# A helical minibinder against an archaeal restriction enzyme domain protein

The target was an archaeal protein containing a type I restriction enzyme R protein N-terminal domain, and the sequence used may represent just one domain of it. The site comprised two helical stretches and the loops around them.

Target sequence: MYNGTFTKAELENLINFCLQKLRRLDRYLLDEEVNERTITHKLAEYLQQQIPEFNVDCEYNRFKQRDIKDIVKRLELPKDNNNWDDTKLSPVIPDIIIHERGPHGKNILVIEVKKSSSSSSETLDRNKLIAFTTDPLNYELGLFLKIGLDNEDDIMDWYFHGARIN

The binder was an 85-residue miniprotein with four helices.

Starting sequence: MSEEDEIFEELYRAARRNRRLFREILKIIRKMFRLLRKGELTEEELERYAEELLRLVGRNVYIKLIIFAFLEEIIEEEEERRRRQ

All structures and binding effects described here were predicted by computation, and none was measured. Each step altered the parent sequence, meaning the best design up to that point, and was compared with it.

## The two target helices and the Trp84 loop

The first step changed the binder's phenylalanine 8 to tyrosine, leucine 26 to methionine and arginine 30 to asparagine. The variant scored far above the start and became the parent sequence. Phe8 had lain against target Asp67, Asp70 and Ile71, whereas Tyr8 met Arg66 and Ile71, and binder Asp5 and Glu9 gained salt bridges to target Arg66 and Arg74. Met26 kept the leucine's contacts with target Val72 and Trp84. Where Arg30 had rested on target Trp84, Asn30 hydrogen-bonded to it and to Asp80. The new polar pairings probably outweighed some lost packing, though no single replacement could be credited.

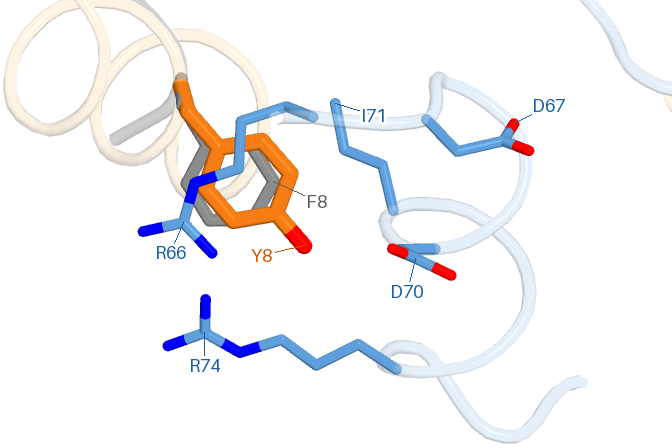
Phenylalanine 8 to tyrosine, with the old side chain gray, the new one orange, and target Arg66, Asp67, Asp70, Ile71 and Arg74 blue. Only one of the repeated predictions is pictured each time, with dashes for its possible hydrogen bonds; the text goes by what most predictions agree on, which may be fewer bonds.

Next, leucine 54 to phenylalanine, in binder helix 3, came out ahead in the prediction and was kept. The leucine had touched only target Asn127, while the ring also covered Thr123 and Leu124. Binder Glu47 moved its hydrogen bond from target Ser119 to Ser121. A broader side chain seemed to suit this face of the target helix because it could reach the hydrophobic Leu124.

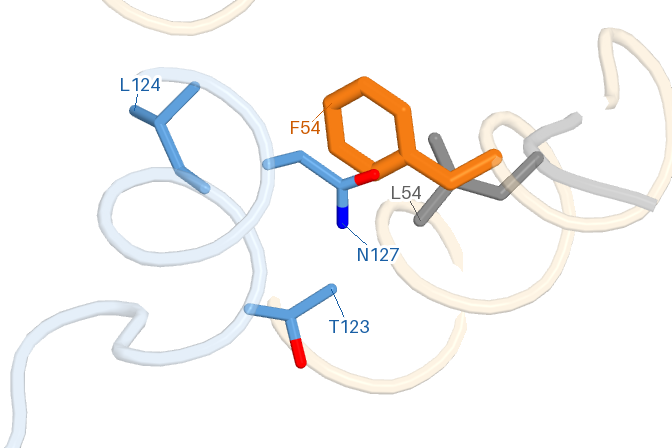
Leucine 54 to phenylalanine, beside target Thr123, Leu124 and Asn127.

The third step combined leucine 11 to methionine, glutamate 72 to aspartate and glutamate 77 to arginine. It ranked higher, and all three were carried forward. Leu11 had reached only target Ile71, but the longer, flexible methionine added Ile68 and Pro91. Asp72 retained the salt bridge to target Lys128 while giving up contact with Leu124. Glu77 had lacked a consistent partner, whereas Arg77 paired with target Asp86 and hydrogen-bonded to Thr87 and the Asn83 backbone. Fuller hydrophobic packing, a positive charge beside an acidic loop, or both could have explained the gain.

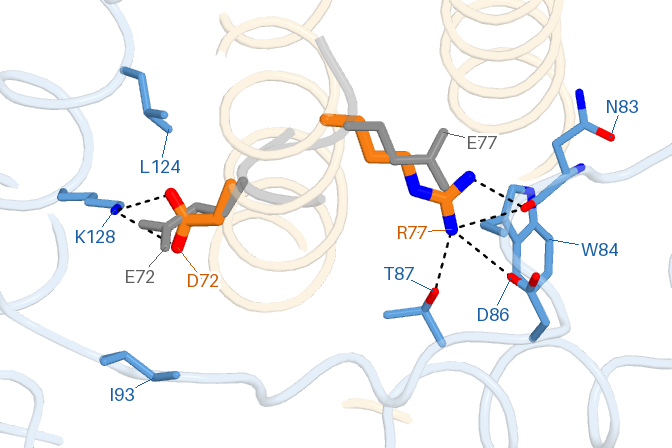
Glutamate 72 to aspartate and glutamate 77 to arginine, with target residues including Asn83, Asp86, Thr87, Leu124 and Lys128.

Changing phenylalanine 54 to tryptophan left the ranking about the same, so phenylalanine stayed. The indole covered the same target residues, Thr123, Leu124 and Asn127, while binder Glu47 lost its hold on target Ser121 and the Thr123 backbone. Apparently either aromatic side chain could span the patch, and extra bulk found no further partner.

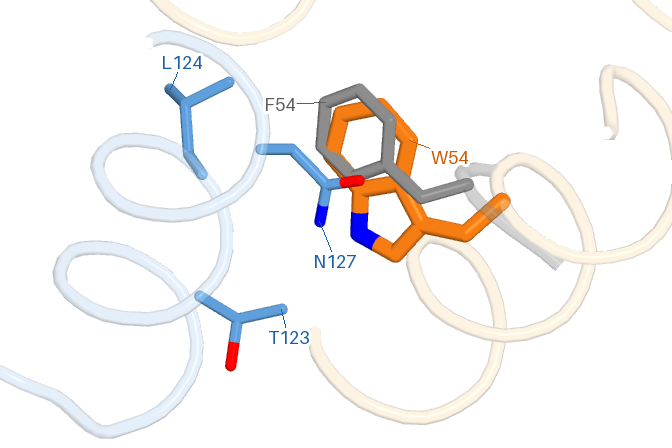
Phenylalanine 54 to tryptophan, against target Thr123, Leu124 and Asn127.

## The polar rim

Aspartate 5 to glutamate, in binder helix 1, was predicted to be tolerated, without an advantage, and was not adopted. Both acids formed the salt bridge with target Arg66, which suggested that this flexible partner could accommodate either length. Elsewhere, binder Arg77 lost its salt bridge to target Asp86 at no evident net cost.

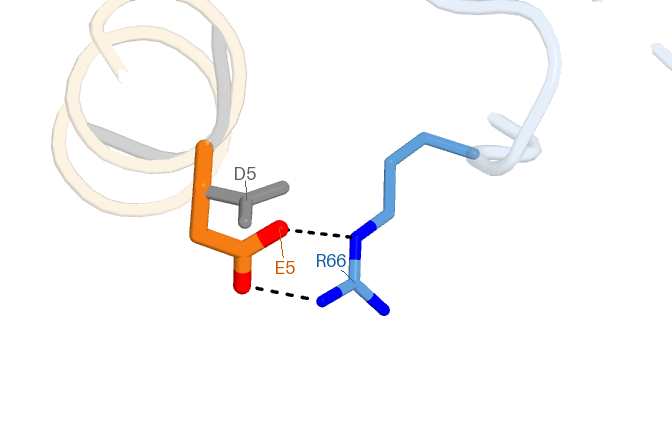
Aspartate 5 to glutamate, opposite target Arg66.

The sixth step changed arginine 37 to lysine, glutamate 43 to aspartate and arginine 82 to lysine. It scored about level with the parent sequence, which was retained. Arg37 had lain against target Asn83 and hydrogen-bonded to it, whereas lysine only grazed it. Binder Asp43 and Lys82 kept their predecessors' contacts with target Ser119. Every charge was conserved, which may be why so little changed.

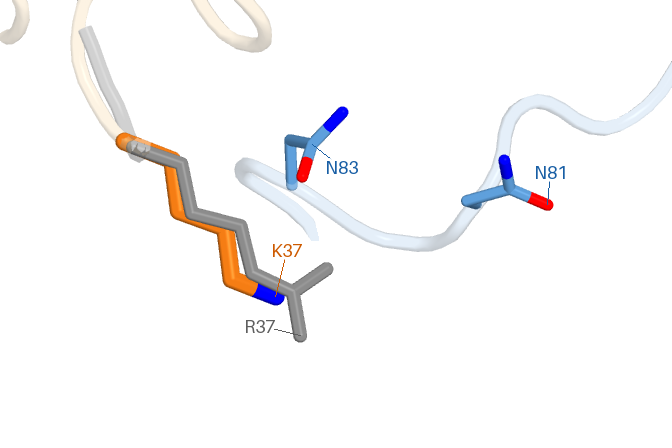
Arginine 37 to lysine, near target Asn81 and Asn83.

Arginine 37 to lysine and glutamate 43 to aspartate then recurred with arginine 23 to glutamate. This variant ranked alongside the parent sequence and was set aside. The repeated replacements behaved as before, and binder position 23 exchanged contact with target Pro78 for Leu77. Neither side chain there formed a salt bridge with the target, a plausible reason why the charge could be reversed.

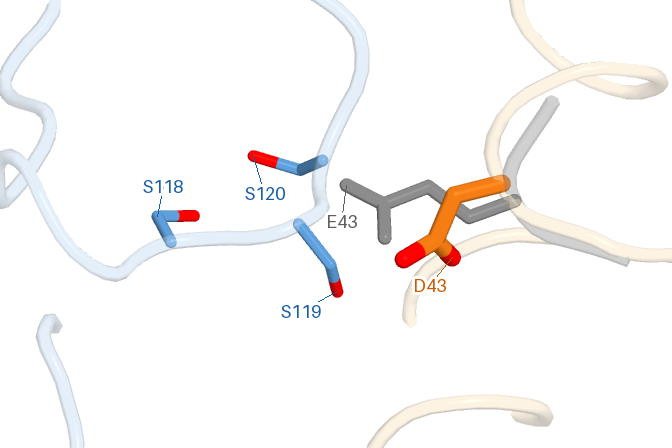
Glutamate 43 to aspartate, by target Ser118, Ser119 and Ser120.

## Around target Phe132 and Leu75

The eighth step brought asparagine 30 to tyrosine, phenylalanine 54 to leucine and leucine 65 to phenylalanine. It came out far behind in the prediction and was dropped. Tyr30 traded the asparagine's hydrogen bonds to target Asp80, Asn82 and Trp84 for a bond to the Pro78 backbone. Leu54 no longer reached target Leu124. Binder Leu65 had sat against target Val92 and Phe132, and phenylalanine added Ala131 and Leu137, but the whole binder shifted and helix 1 lost contacts. The new rings may have displaced it, though their effects could not be separated from the change at position 54.

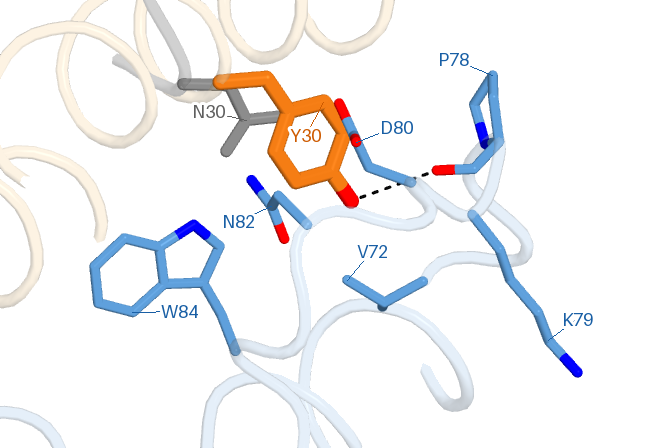
Asparagine 30 to tyrosine, among target residues including Pro78, Asp80, Asn82 and Trp84.

Arginine 19 to lysine made the binder about as likely to bind, by the model, and the arginine remained. Both side chains lay against target Leu75 and hydrogen-bonded to its backbone, with lysine also touching Leu77. A long aliphatic stem ending in a hydrogen-bond donor appeared sufficient here.

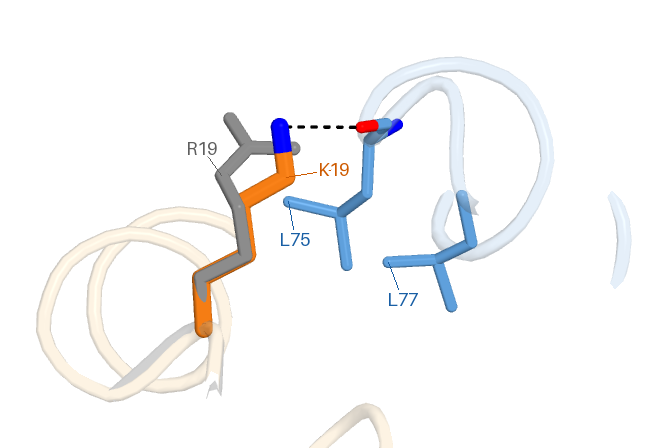
Arginine 19 to lysine, next to target Leu75 and Leu77.

Together, alanine 15 to glutamate, arginine 23 to isoleucine and leucine 65 to tyrosine were predicted to be severely damaging, and none was kept. The variant could not be placed reliably on the target, so no new contacts were available to explain the result. In the parent sequence, Ala15 had skimmed target Leu75, Arg23 had touched target Pro78, and Leu65 had met target Val92 and Phe132. Putting a charge or a bulky phenol against such nonpolar surfaces was a possible cause.

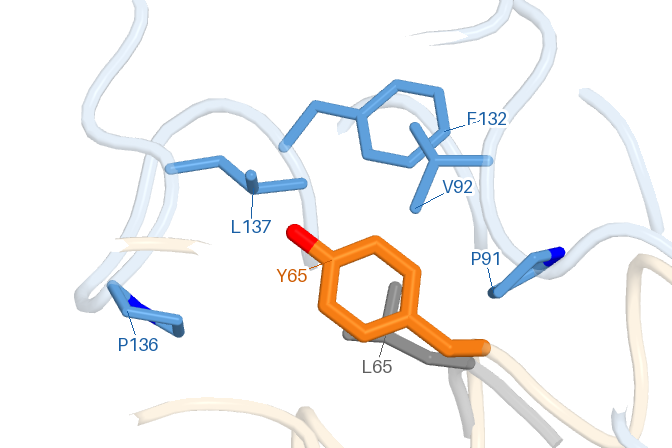
Leucine 65 to tyrosine, with the variant overlaid on the parent's pose beside target Pro91, Val92, Phe132, Pro136 and Leu137.

On its own, phenylalanine 22 to histidine ranked lower and was discarded. The phenyl ring had joined target Val72, Leu75 and Leu77, while histidine kept only the leucines. The binder shifted, and its Glu3 and Glu4 lost their salt bridges to target Arg62, although new contacts formed elsewhere. The smaller, more polar ring was probably a poorer match for this aliphatic cluster.

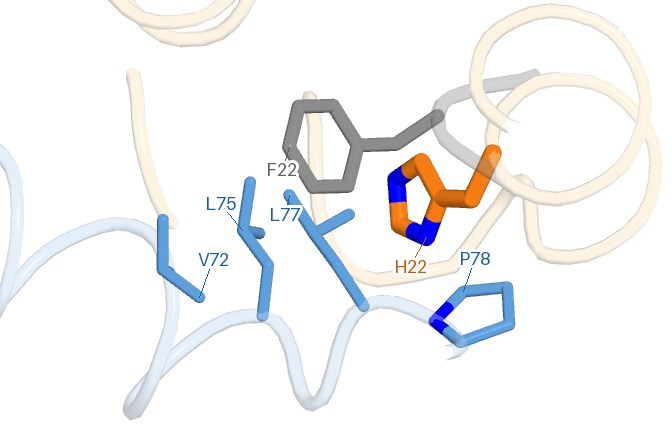
Phenylalanine 22 to histidine, facing target Val72, Leu75, Leu77 and Pro78.

## Along binder helices 1 and 4

The twelfth step changed glutamate 3 to glutamine, methionine 11 to tryptophan and isoleucine 75 to asparagine. It scored below the parent sequence and went no further. Gln3 reduced the salt bridge with target Arg62 to a hydrogen bond. Binder Asn75 lost the isoleucine's contact with target Ser120 and scarcely reached Leu124. Trp11 kept the methionine's partners and added target Phe63 and Val92, but binder Leu65 lost its own contact with that valine. Crowding by the indole or the weakened peripheral contacts could each have contributed.

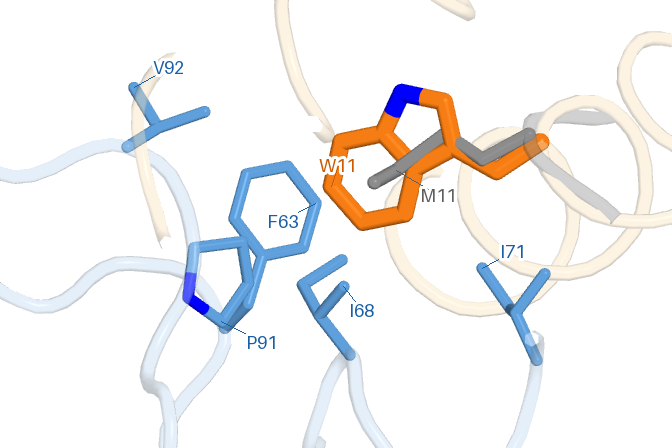
Methionine 11 to tryptophan, among target Phe63, Ile68, Ile71, Pro91 and Val92.

With glutamate 4 to aspartate, valine 61 to alanine and glutamate 73 to aspartate, the design was less likely to bind, by the model, and the parent sequence stood. Asp4 lost the salt bridge to target Arg62 and hardly met Phe63. Ala61 gave up the valine's contact with target Ala131, and Asp73 kept target Leu89 but lost Thr87. All three side chains were shorter, so insufficient reach was a reasonable inference, with the share of each unknown.

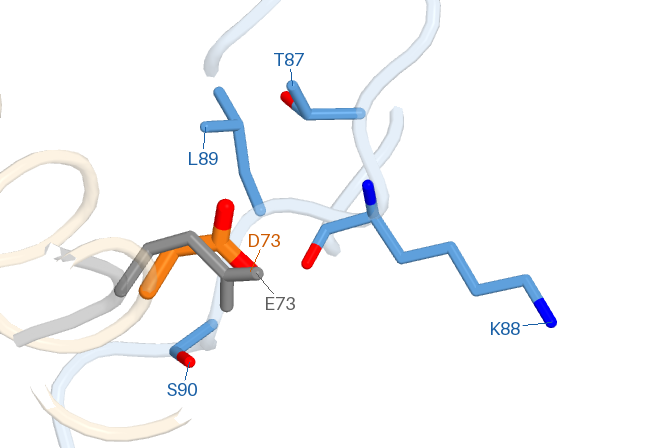
Glutamate 73 to aspartate, alongside target Thr87, Lys88, Leu89 and Ser90.

The next step combined phenylalanine 33 to tyrosine, phenylalanine 70 to tyrosine and arginine 77 to lysine. It ranked far lower and was rejected. Binder Phe70 had nestled among target Ile68, Val72, Trp84 and Leu89. In a shifted complex, Tyr70 lay against target Leu77, Pro78 and Trp84 and hydrogen-bonded to Asn81. Tyr33 lost contact with target Trp84, and Lys77 kept none of the arginine's bonds to target Asn83, Asp86 and Thr87. A hydroxyl may have been unwelcome in the hydrophobic pocket, but losing the guanidinium could have mattered as much.

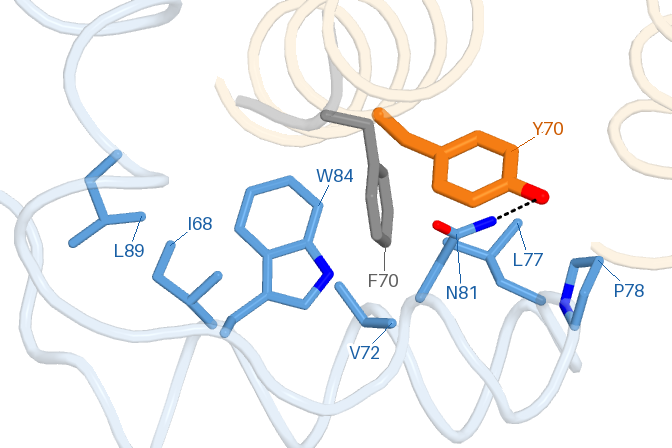
Phenylalanine 70 to tyrosine, with target residues including Ile68, Val72, Asn81, Trp84 and Leu89.

## The target helix from Thr123 to Phe132

Phenylalanine 68 to tyrosine scored far below the parent sequence, so phenylalanine was retained. It had lain along target Leu124, Asn127, Lys128, Ala131 and Phe132. Tyrosine lost target Phe132, gained Val92 and hydrogen-bonded to the backbone of Asn127 and Lys128, while contacts on binder helix 1 rearranged. Since a helical backbone is largely satisfied already, the new bonds probably failed to repay the cost of burying a hydroxyl.

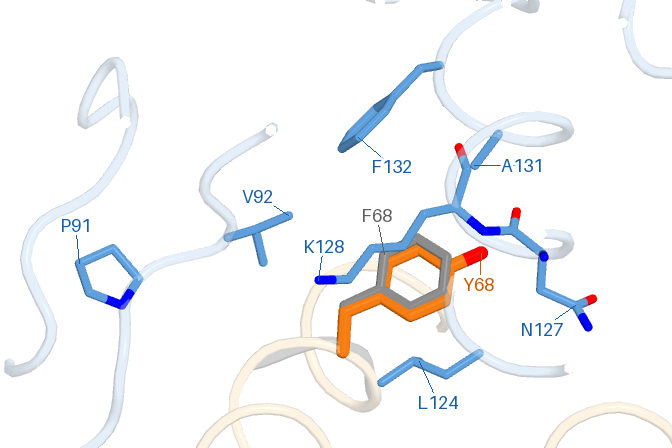
Phenylalanine 68 to tyrosine, among target residues including Val92, Leu124, Asn127, Lys128, Ala131 and Phe132.

Glutamate 51 to lysine came out about even in the prediction and was not taken up. Both side chains rested on target Thr123, suggesting a contact that depended little on charge. Binder Met26 and Leu65 lost touch with target Leu77 and Val92, respectively, without an evident penalty.

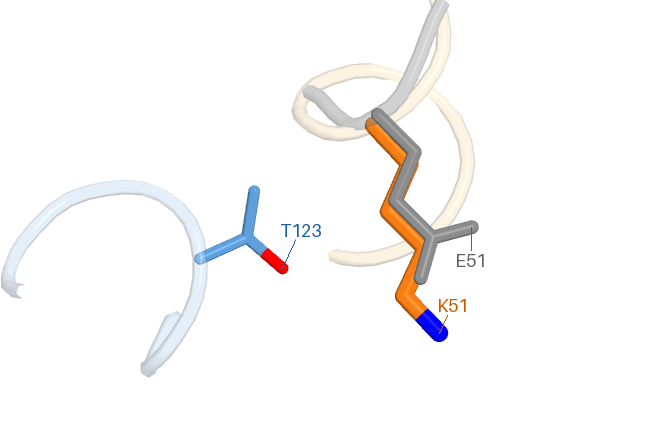
Glutamate 51 to lysine, beside target Thr123.

## The interface as a whole

The best design overall came from the third step and ranked far higher than the start, with a confidently predicted interface. Its new residues were Tyr8, Met11, Met26, Asn30, Phe54, Asp72 and Arg77.

Final sequence: MSEEDEIYEEMYRAARRNRRLFREIMKIINKMFRLLRKGELTEEELERYAEELFRLVGRNVYIKLIIFAFLDEIIEREEERRRRQ

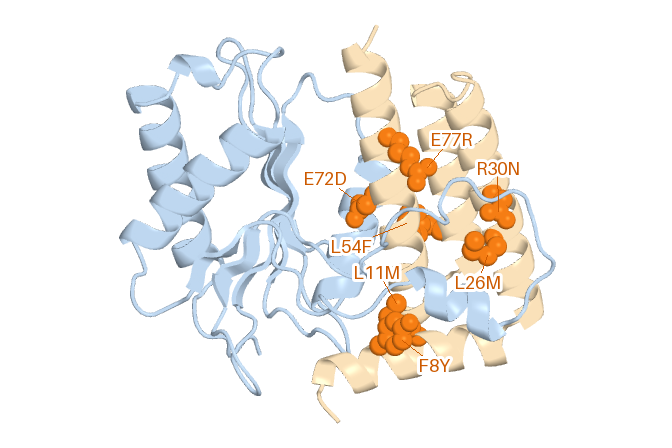
The whole final complex, with the target pale blue, the binder pale orange and the side chains that differ from the start as orange spheres.

The predictions favored a binder with a nonpolar center covering both target helices. The clearest evidence came from single replacements: phenylalanine over histidine at binder position 22, against target Val72, Leu75 and Leu77; phenylalanine over tyrosine at 68, reaching target Phe132; and either phenylalanine or tryptophan over leucine at 54, reaching target Leu124. Combined replacements gave more tentative support to the binder's Tyr8, Met11, Met26, Leu65 and Phe70.

Around that center, the favored designs matched polar partners. Binder Asn30 and Arg77 bonded to the target's Trp84 loop, and acids at binder positions 3, 4, 5, 9 and 72 faced target Arg62, Arg66, Arg74 and Lys128. Binder positions 5, 19, 37, 43 and 82 accepted replacements of like charge, and 23 and 51 accepted reversals. The predictions disfavored more polar rings at 22 and 68 and, less certainly, tyrosine at 30 or 70, aromatic bulk at 65, and shorter side chains at 4, 61 and 73.